Substitutions in a minibinder against a DtxR family repressor

The target was the iron (metal) dependent repressor of the DtxR family from Sharpea.

Target sequence (possibly a single domain): MEERHLTESEEDYLESVLMITKEKGVCHSVDIVNHLQHRKSSVSVALSKLEEKGYLRKEGRDIILSDAGMKAAMHVYERHLFFKNTLMELGIDENQAEEEACAIEHDISDDTFRRIQARVQELRGEQ

Starting binder sequence: HYTREEMYEYVFKFGKAFLLGDEDLDNEFIAAYRMVREEYGEDKADAALSEALKFFRGIDAEELDSEEAIDELASELANKFLDFVEQ

Computed backbone of the complex, before any changes:
């Protein structure tokens, strides 16, 4: 259910499904293999486990987030995008910003993330 | 508070960028999502996003042969998304 904890790896898989789908319109397991650079067998096992937990389903080759999967993916994706964009604004190159955003996004609480986000937006003169 | 017209602009921009095959849709995507989440709440925004992504699954980009066709489809997406959240 929605209350079950996801590992960092599971969150990365759900985020990958979201990122691929919004860019390509559909997500297949090979897209995840290419995106995360994980072995095909590892991707297959992870997707089956996430399906059993109710975070996604398979329709043929198409991998579709459930509502719970979407919630989890958006949670991680928003943090990722925030940190990546902020690091790039500080002059960090895109590849390094991507790596470091991935490392940060799992390790802070939602409350901490929201406080950081609000403070940064304040300093930029954003709403 | 965001008006329907304000949210429409961002959802339309995302849909059009996707249909044109533009790269790096993150900013349009997150801007539209955050506006809707603020106005209607997280659960509604997540559900509407799920419906919008299903809409993209059904699109055959090769059938889009004019800017008018792209604009009409992006408009259809934006209105369906906003109609969904306003229910």
């Amino acid at each position: 259910m929605e209350e079950r904890h996801l590992t960092e790896s599971e969150e990365d898989y759900l985020e990958s499904v979201l990122m691929i789908t919004k860019e390509k319109g559909v997500c297949h397991s090979v897209d995840i293999v290419n995106h995360l650079q994980h072995r095909k067998s590892s991707v297959s096992v992870a997707l089956s486990k996430l399906e059993e937990k109710g975070y996604l389903r398979k329709e043929g080759r198409d991998i579709i987030l459930s509502d719970a999967g979407m919630k989890a993916a958006m949670h991680v994706y928003e943090r990722h995008l925030f940190f990546k964009n902020t690091l790039m604004e500080l002059g960090i190159d895109e590849n390094q910003a991507e790596e470091e955003a991935c490392a940060i996004e799992h390790d802070i609480s939602d409350d901490t993330f929201r406080r950081i986000q609000a403070r940064v937006q304040e300093l930029r003169g954003e709403q | 508070h965001y008006t329907r017209e304000e949210m429409y602009e961002y959802v339309f921009k995302f849909g059009k960028a996707f249909l044109l095959g533009d790269e790096d849709l993150d900013n349009e995507f997150i801007a539209a999502y955050r506006m809707v989440r603020e106005e209607y709440g997280e659960d509604k925004a997540d559900a509407a996003l799920s419906e919008a992504l299903k809409f993209f699954r059904g699109i055959d980009a090769e059938e889009l042969d004019s800017e008018e066709a792209i604009d009409e489809l992006a408009s259809e997406l934006a209105n369906k998304f906003l109609d969904f959240v306003e229910q």

All structures and binding effects described here were predicted by a model, and none is an experimental finding.

Step 1. With asparagine in place of Phe29 on binder helix 2, predicted affinity was seemingly far lower than that of the starting design. The ring had rested against target Lys22, Met74 and Tyr77, and the variant could not be placed reliably. A small polar amide probably could not cover this largely nonpolar patch.

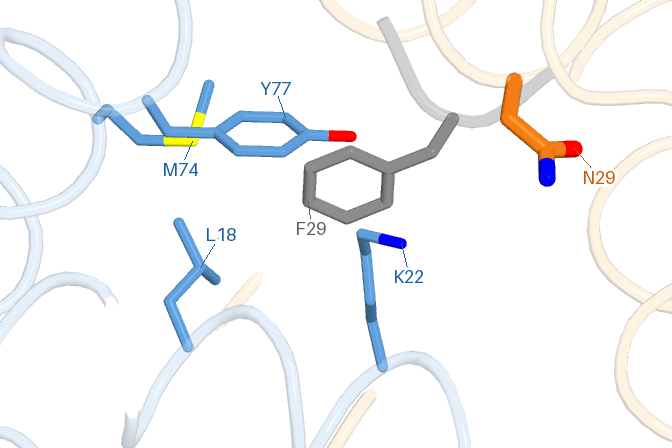
Asparagine in place of binder Phe29, overlaid on the earlier pose near target Lys22, Met74 and Tyr77, with the old side chain gray, the new one orange and target residues blue. In every panel, a dashed line is a polar contact in that particular model; only those that persist from model to model count as bonds in the text.

Step 2. It was glutamate in place of Arg57, on binder helix 3, that came next: modelled binding worsened sharply. The arginine had formed salt bridges with target Glu59 and Asp62 and lain against Ile64. No dependable complex emerged, plausibly because the substitution set a negative charge beside two acids.

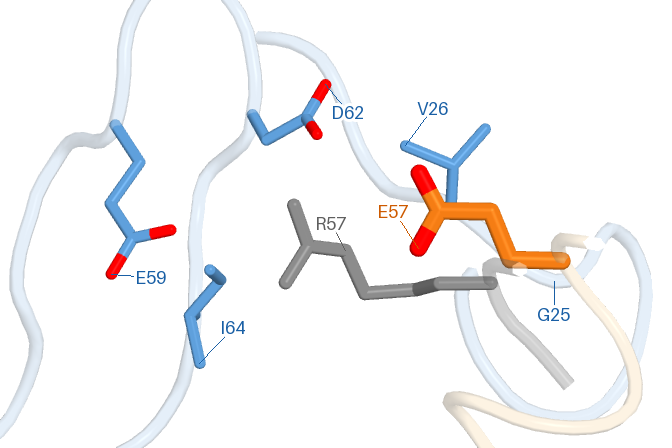
Glutamate in place of binder Arg57, with target Glu59, Asp62 and Ile64.

Step 3. Glutamate in place of Phe56 on binder helix 3 pushed predicted binding steeply downward. The phenylalanine had only grazed target Gly25, so its contacts did not explain why the variant lacked a trustworthy pose. The ring may have supported the binder's own fold.

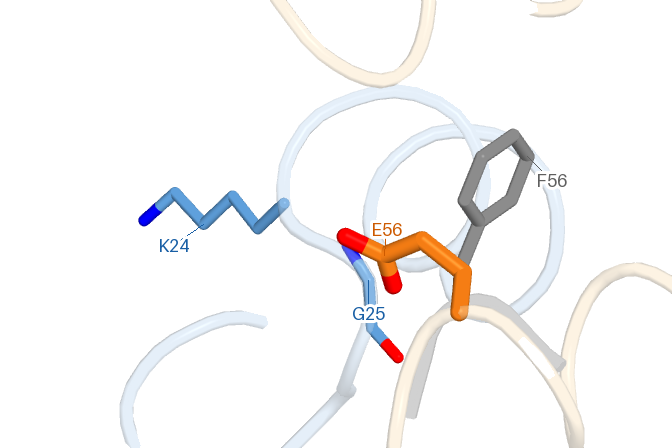
Glutamate in place of binder Phe56, overlaid on the earlier pose near target Lys24 and Gly25.

Step 4. The computed affinity with asparagine in place of Leu53 on binder helix 3 came out far behind the running best. The leucine had leaned on target Thr21, and the variant's placement was uncertain. The two side chains are similar in size, which suggested that the site needed nonpolar character.

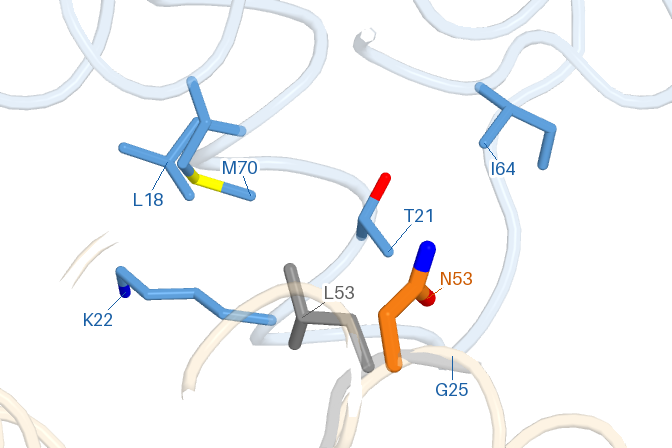
Asparagine in place of binder Leu53, overlaid on the earlier pose near target Leu18, Thr21 and Met70.

Step 5. Our model estimated that lysine in place of Leu25 on binder helix 2 diminished binding. The leucine had sat against target Glu23. Although lysine might have paired with that acid, no reliable pose was found, perhaps because target Lys22 was also close. The starting design remained the running best.

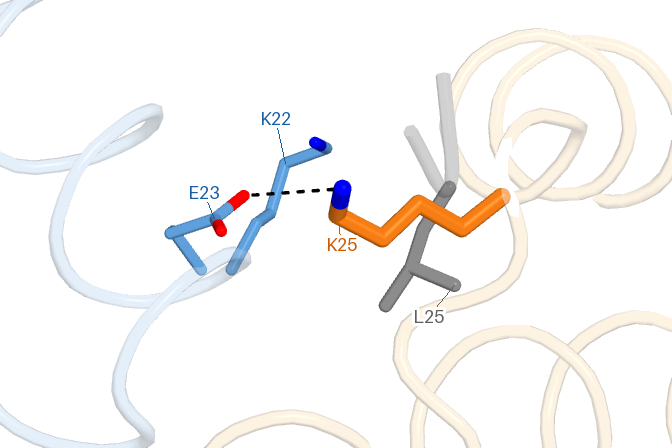
Lysine in place of binder Leu25, with target Lys22 and Glu23.

Step 6. With alanine in place of Asp46 on binder helix 3, the complex was expected to form far more readily. Both side chains lay against target Met70 and Lys71, so alanine probably helped by sparing the cost of partly burying a carboxylate. Elsewhere, binder Asp26 gained packing with target Tyr77, binder Asn27 a hydrogen bond to target Asn85, and binder Glu42 contact with target Lys71. Binder Phe18 and Leu25 parted from target Lys24 and Glu23, respectively. This variant became the running best.

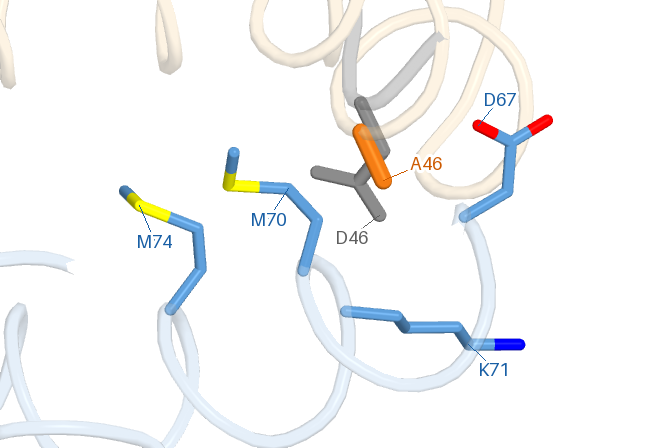
Alanine in place of binder Asp46, with target Asp67, Met70, Lys71 and Met74.

Step 7. With aspartate in place of binder Leu25 and leucine in place of Phe29, predicted affinity appeared far lower than that of the running best. The aspartate made a salt bridge with target Lys22. However, where the phenylalanine had reached target Leu18, Lys22, Met74 and Tyr77, leucine kept only Lys22. The new charge pair may not have repaid the lost packing, though the two substitutions could not be judged separately.

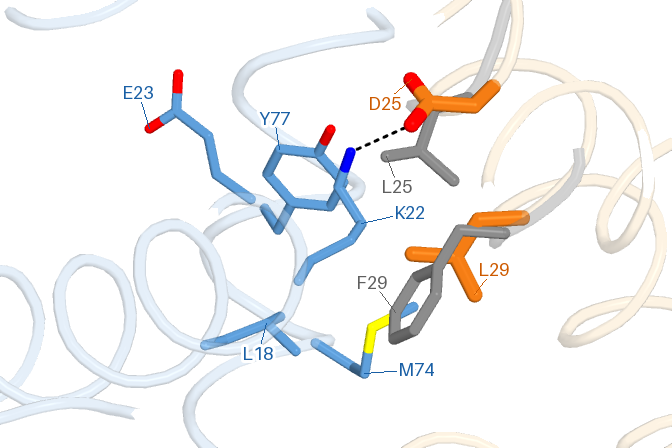
Aspartate and leucine in place of binder Leu25 and Phe29, with target Leu18, Lys22, Met74 and Tyr77.

Step 8. It was alanine in place of binder Arg57 that was assessed here: modelled binding worsened. The salt bridges to target Glu59 and Asp62 and the packing with Ile64 gave way to a faint touch on Gly25. Binder Ser50 also lost a hydrogen bond to target Asp67. Alanine was presumably too short to reach this region.

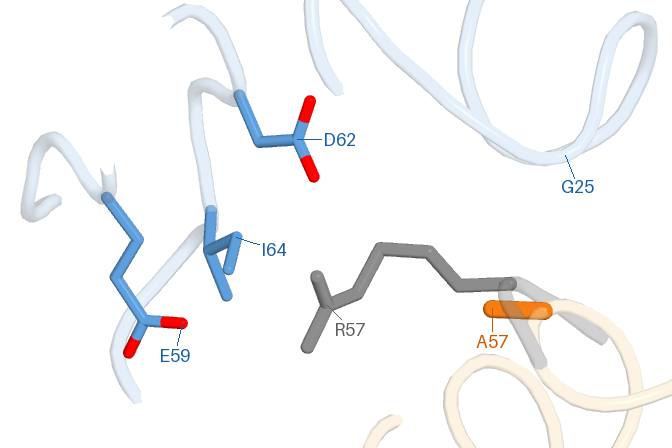
Alanine in place of binder Arg57, with target Gly25, Glu59, Asp62 and Ile64.

Step 9. Basically, glycine in place of Asp26 on binder helix 2 pushed predicted binding far downward. The aspartate, although close to the like charge of target Glu23, had made a salt bridge with target Lys22, hydrogen bonded to Tyr77 and pressed against Tyr77 and Leu81. The variant had no credible pose. Glycine removed those side-chain interactions and may also have loosened the helix.

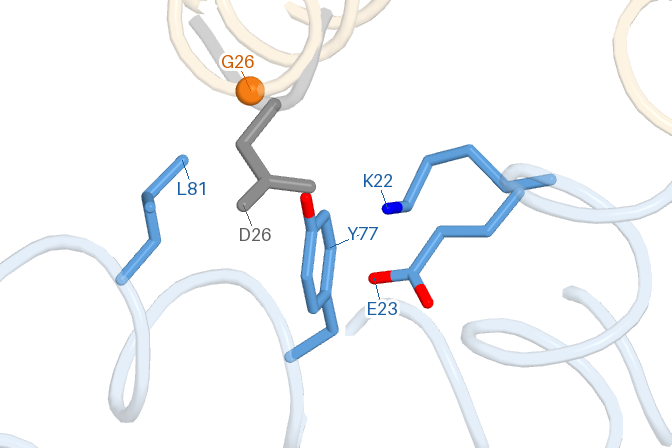
Glycine in place of binder Asp26, overlaid on the earlier pose near target Lys22, Tyr77 and Leu81.

Step 10. The computed affinity with glycine in place of binder Asp26 and phenylalanine in place of Leu53 came out far behind the running best. The leucine had touched target Thr21 and Met70, but the new complex was too uncertain to show what the ring did. The glycine alone had already produced a large loss, so little could be inferred about the phenylalanine.

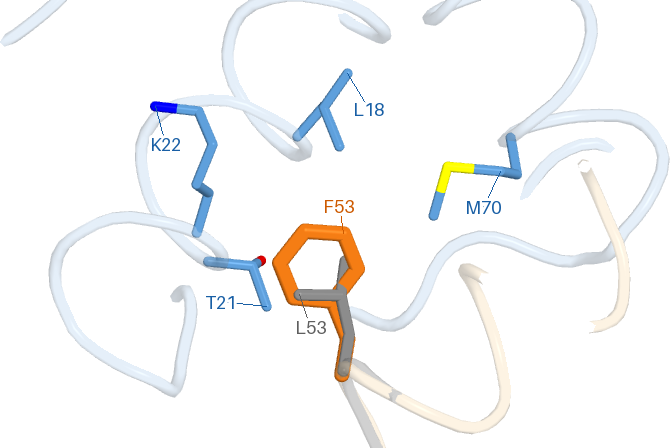
Phenylalanine in place of binder Leu53, overlaid on the earlier pose near target Leu18, Thr21, Lys22 and Met70.

Step 11. Our model estimated that glutamate in place of binder Asp26 weakened binding. Despite its identical charge, glutamate lost the bonds to target Lys22 and Tyr77 and only brushed Tyr77 and Leu81. The hydrogen bond from binder Asn27 to target Asn85 also disappeared. The extra methylene probably put the carboxylate out of position.

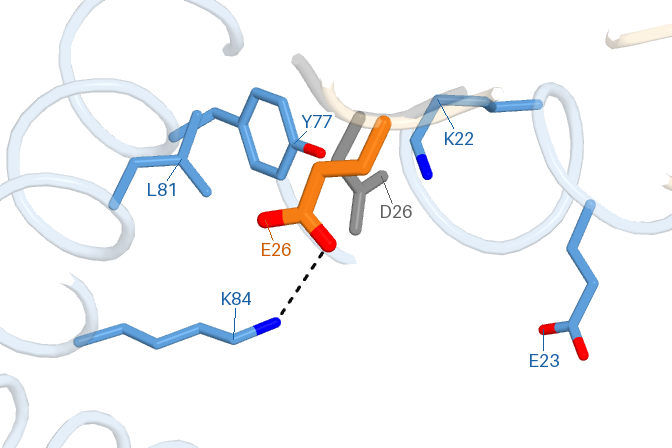
Glutamate in place of binder Asp26, with target Lys22, Tyr77, Leu81 and Lys84.

Step 12. With glycine in place of Tyr33 on binder helix 2 and methionine in place of Ala46, the complex was expected to form much less readily. The tyrosine had covered target Met74, whereas glycine made no lasting contact. Methionine kept target Met70 and Lys71 and reached Met74 too, but binder Ser50 lost its bond to target Asp67. The missing ring, a more flexible helix or crowding by methionine could each have contributed.

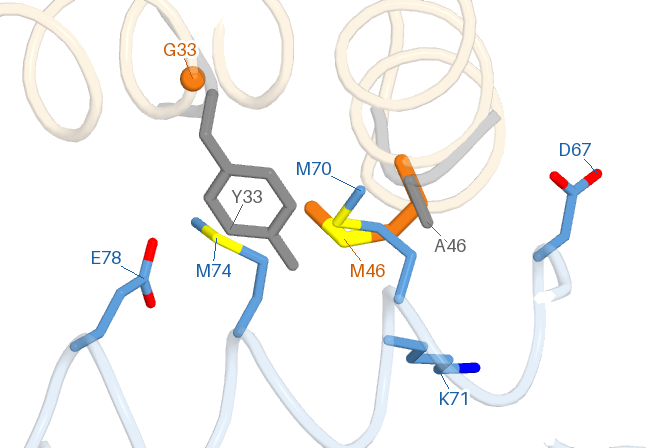
Glycine and methionine in place of binder Tyr33 and Ala46, with target Asp67, Met70, Lys71 and Met74.

Step 13. With glutamine in place of Phe18 on binder helix 1 and phenylalanine in place of Leu53, predicted affinity was seemingly higher than that of the running best. Glutamine traded packing against target Lys22 and Gly25 for a hydrogen bond to the Lys22 backbone. The new ring kept target Thr21 and Met70 and added Leu18 and Lys22. Either substitution could have driven the gain, which came even though binder Arg57 lost both salt bridges. Both were carried forward with Ala46 as the running best.

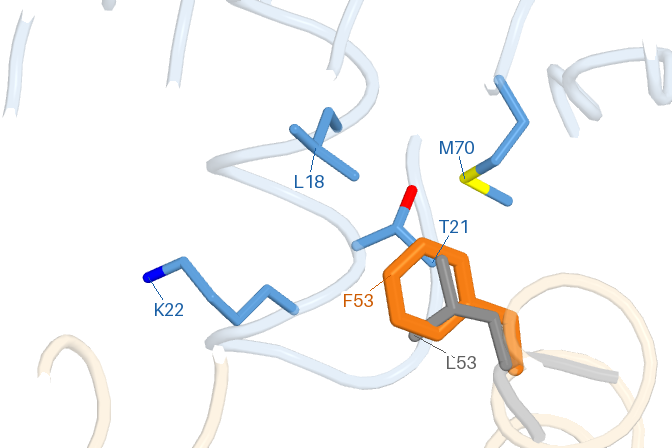
Phenylalanine in place of binder Leu53, with target Leu18, Thr21, Lys22 and Met70.

Step 14. It was valine in place of binder Leu25 that followed: modelled binding worsened. Leucine had spanned target Lys22 and Glu23, while valine held no consistent contact, and binder Phe53 slipped from target Leu18. Valine's shorter reach and poorer fit to a helix were likely causes.

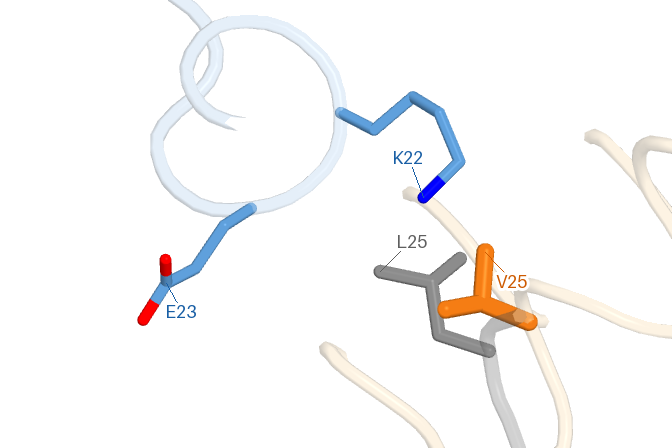
Valine in place of binder Leu25, with target Lys22 and Glu23.

Step 15. Together, valine in place of binder Leu25 and glycine in place of Asp26 pushed predicted binding sharply downward. Valine retained target Lys22 but not Glu23, and glycine merely skimmed target Lys22, Tyr77 and Leu81. Losing the aspartate's salt bridge and hydrogen bond probably added to the cost of the valine.

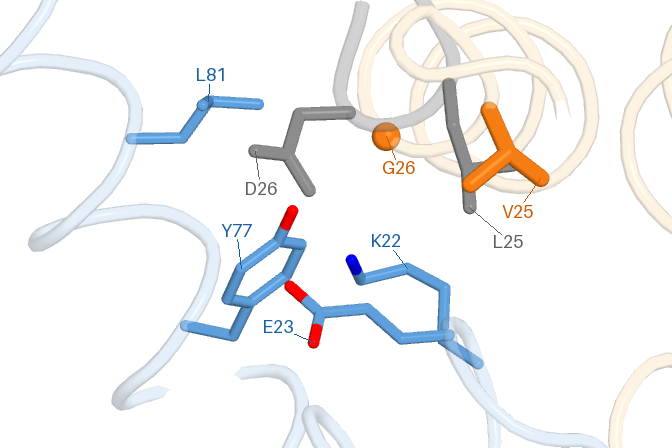
Valine and glycine in place of binder Leu25 and Asp26, with target Lys22, Glu23, Tyr77 and Leu81.

Step 16. The computed affinity with glycine in place of binder Asp26 and leucine in place of Phe29 came out about even with the running best, which was retained. Glycine gave up the bonds to target Lys22 and Tyr77, and leucine kept only target Met74 among the ring's partners. These thinner contacts did not explain the result.

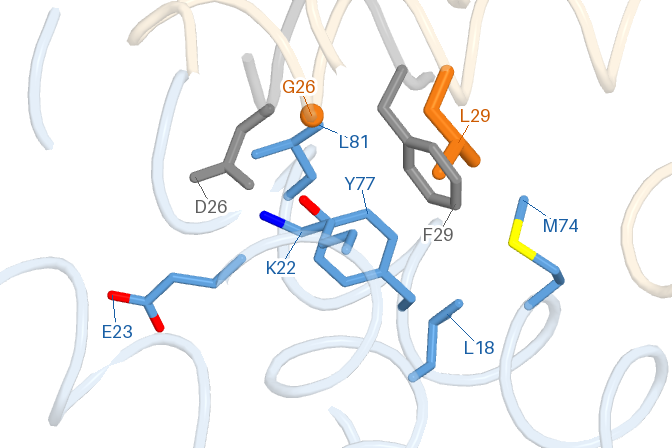
Glycine and leucine in place of binder Asp26 and Phe29, with target Lys22, Met74, Tyr77 and Leu81.

Step 17. Our model estimated that glycine in place of binder Asp26, on its own, greatly diminished binding. The bonds to target Lys22 and Tyr77 vanished again, binder Leu25 left target Lys22 and Glu23, and binder Phe29 left target Leu18. By comparison, leucine at binder position 29 had apparently offset the glycine in step 16, for reasons the contacts did not reveal.

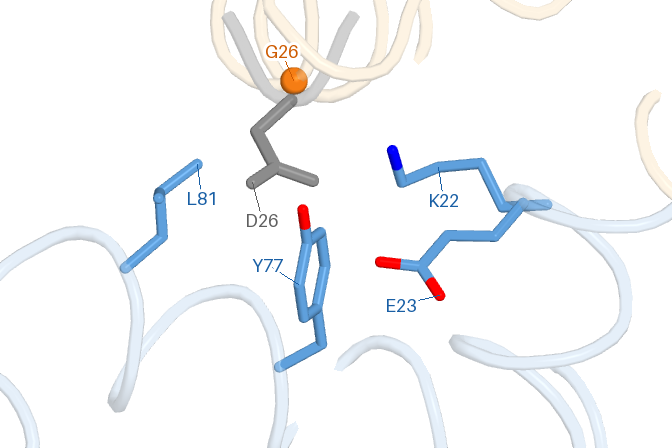
Glycine in place of binder Asp26, with target Lys22, Glu23, Tyr77 and Leu81.

Step 18. With valine in place of binder Leu25 and phenylalanine in place of Leu49 on helix 3, the complex was expected to form far less readily. Valine made no stable contact. Binder Leu49 had nestled against target Met70 and Met74, but the ring scarcely reached Met70. The loss exceeded that from valine alone, suggesting that phenylalanine fitted this site poorly.

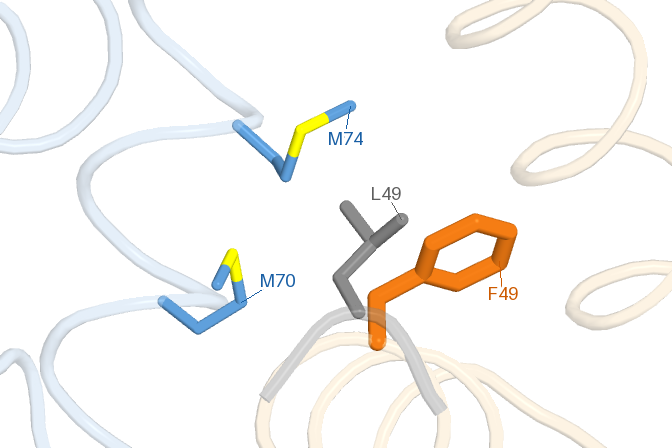
Phenylalanine in place of binder Leu49, with target Met70 and Met74.

The best design overall came from step 13, with glutamine in place of Phe18, alanine in place of Asp46 and phenylalanine in place of Leu53. It was predicted to bind far better than the starting design, and its interface was modelled with confidence.

Final binder sequence: HYTREEMYEYVFKFGKAQLLGDEDLDNEFIAAYRMVREEYGEDKAAAALSEAFKFFRGIDAEELDSEEAIDELASELANKFLDFVEQ

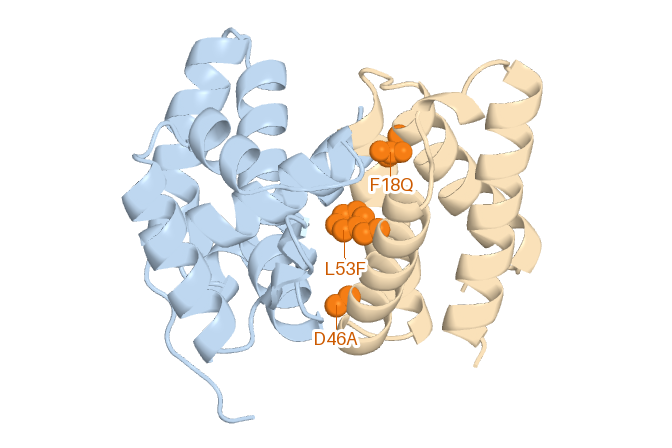
The whole final complex, with the target pale blue, the binder pale orange and the side chains that differ from the start as orange spheres.

The predictions favored a binder whose helices 2 and 3 laid nonpolar side chains over target Leu18, Thr21, Met70, Met74 and Tyr77 and along the stem of Lys22. On the binder, this meant leucine at 25 and 49, phenylalanine at 29 and a large hydrophobic residue at 53, where phenylalanine helped in combination with glutamine at 18. Alanine at 46, against target Met70 and Lys71, gave the only gain traceable to a single substitution. Binder Tyr33 also covered target Met74, although its contribution was never isolated.

Among the binder's polar residues, the predictions favored aspartate at 26, which reached both target Lys22 and Tyr77, and arginine at 57, which ended up against target Val26 and Ile64 without its early salt bridges. They disfavored asparagine at 29 or 53, glutamate at 26, 56 or 57, alanine at 57, lysine or valine at 25, and probably phenylalanine at 49. Glycine in helix 2 was also disfavored, with the one unexplained exception of Gly26 paired with Leu29.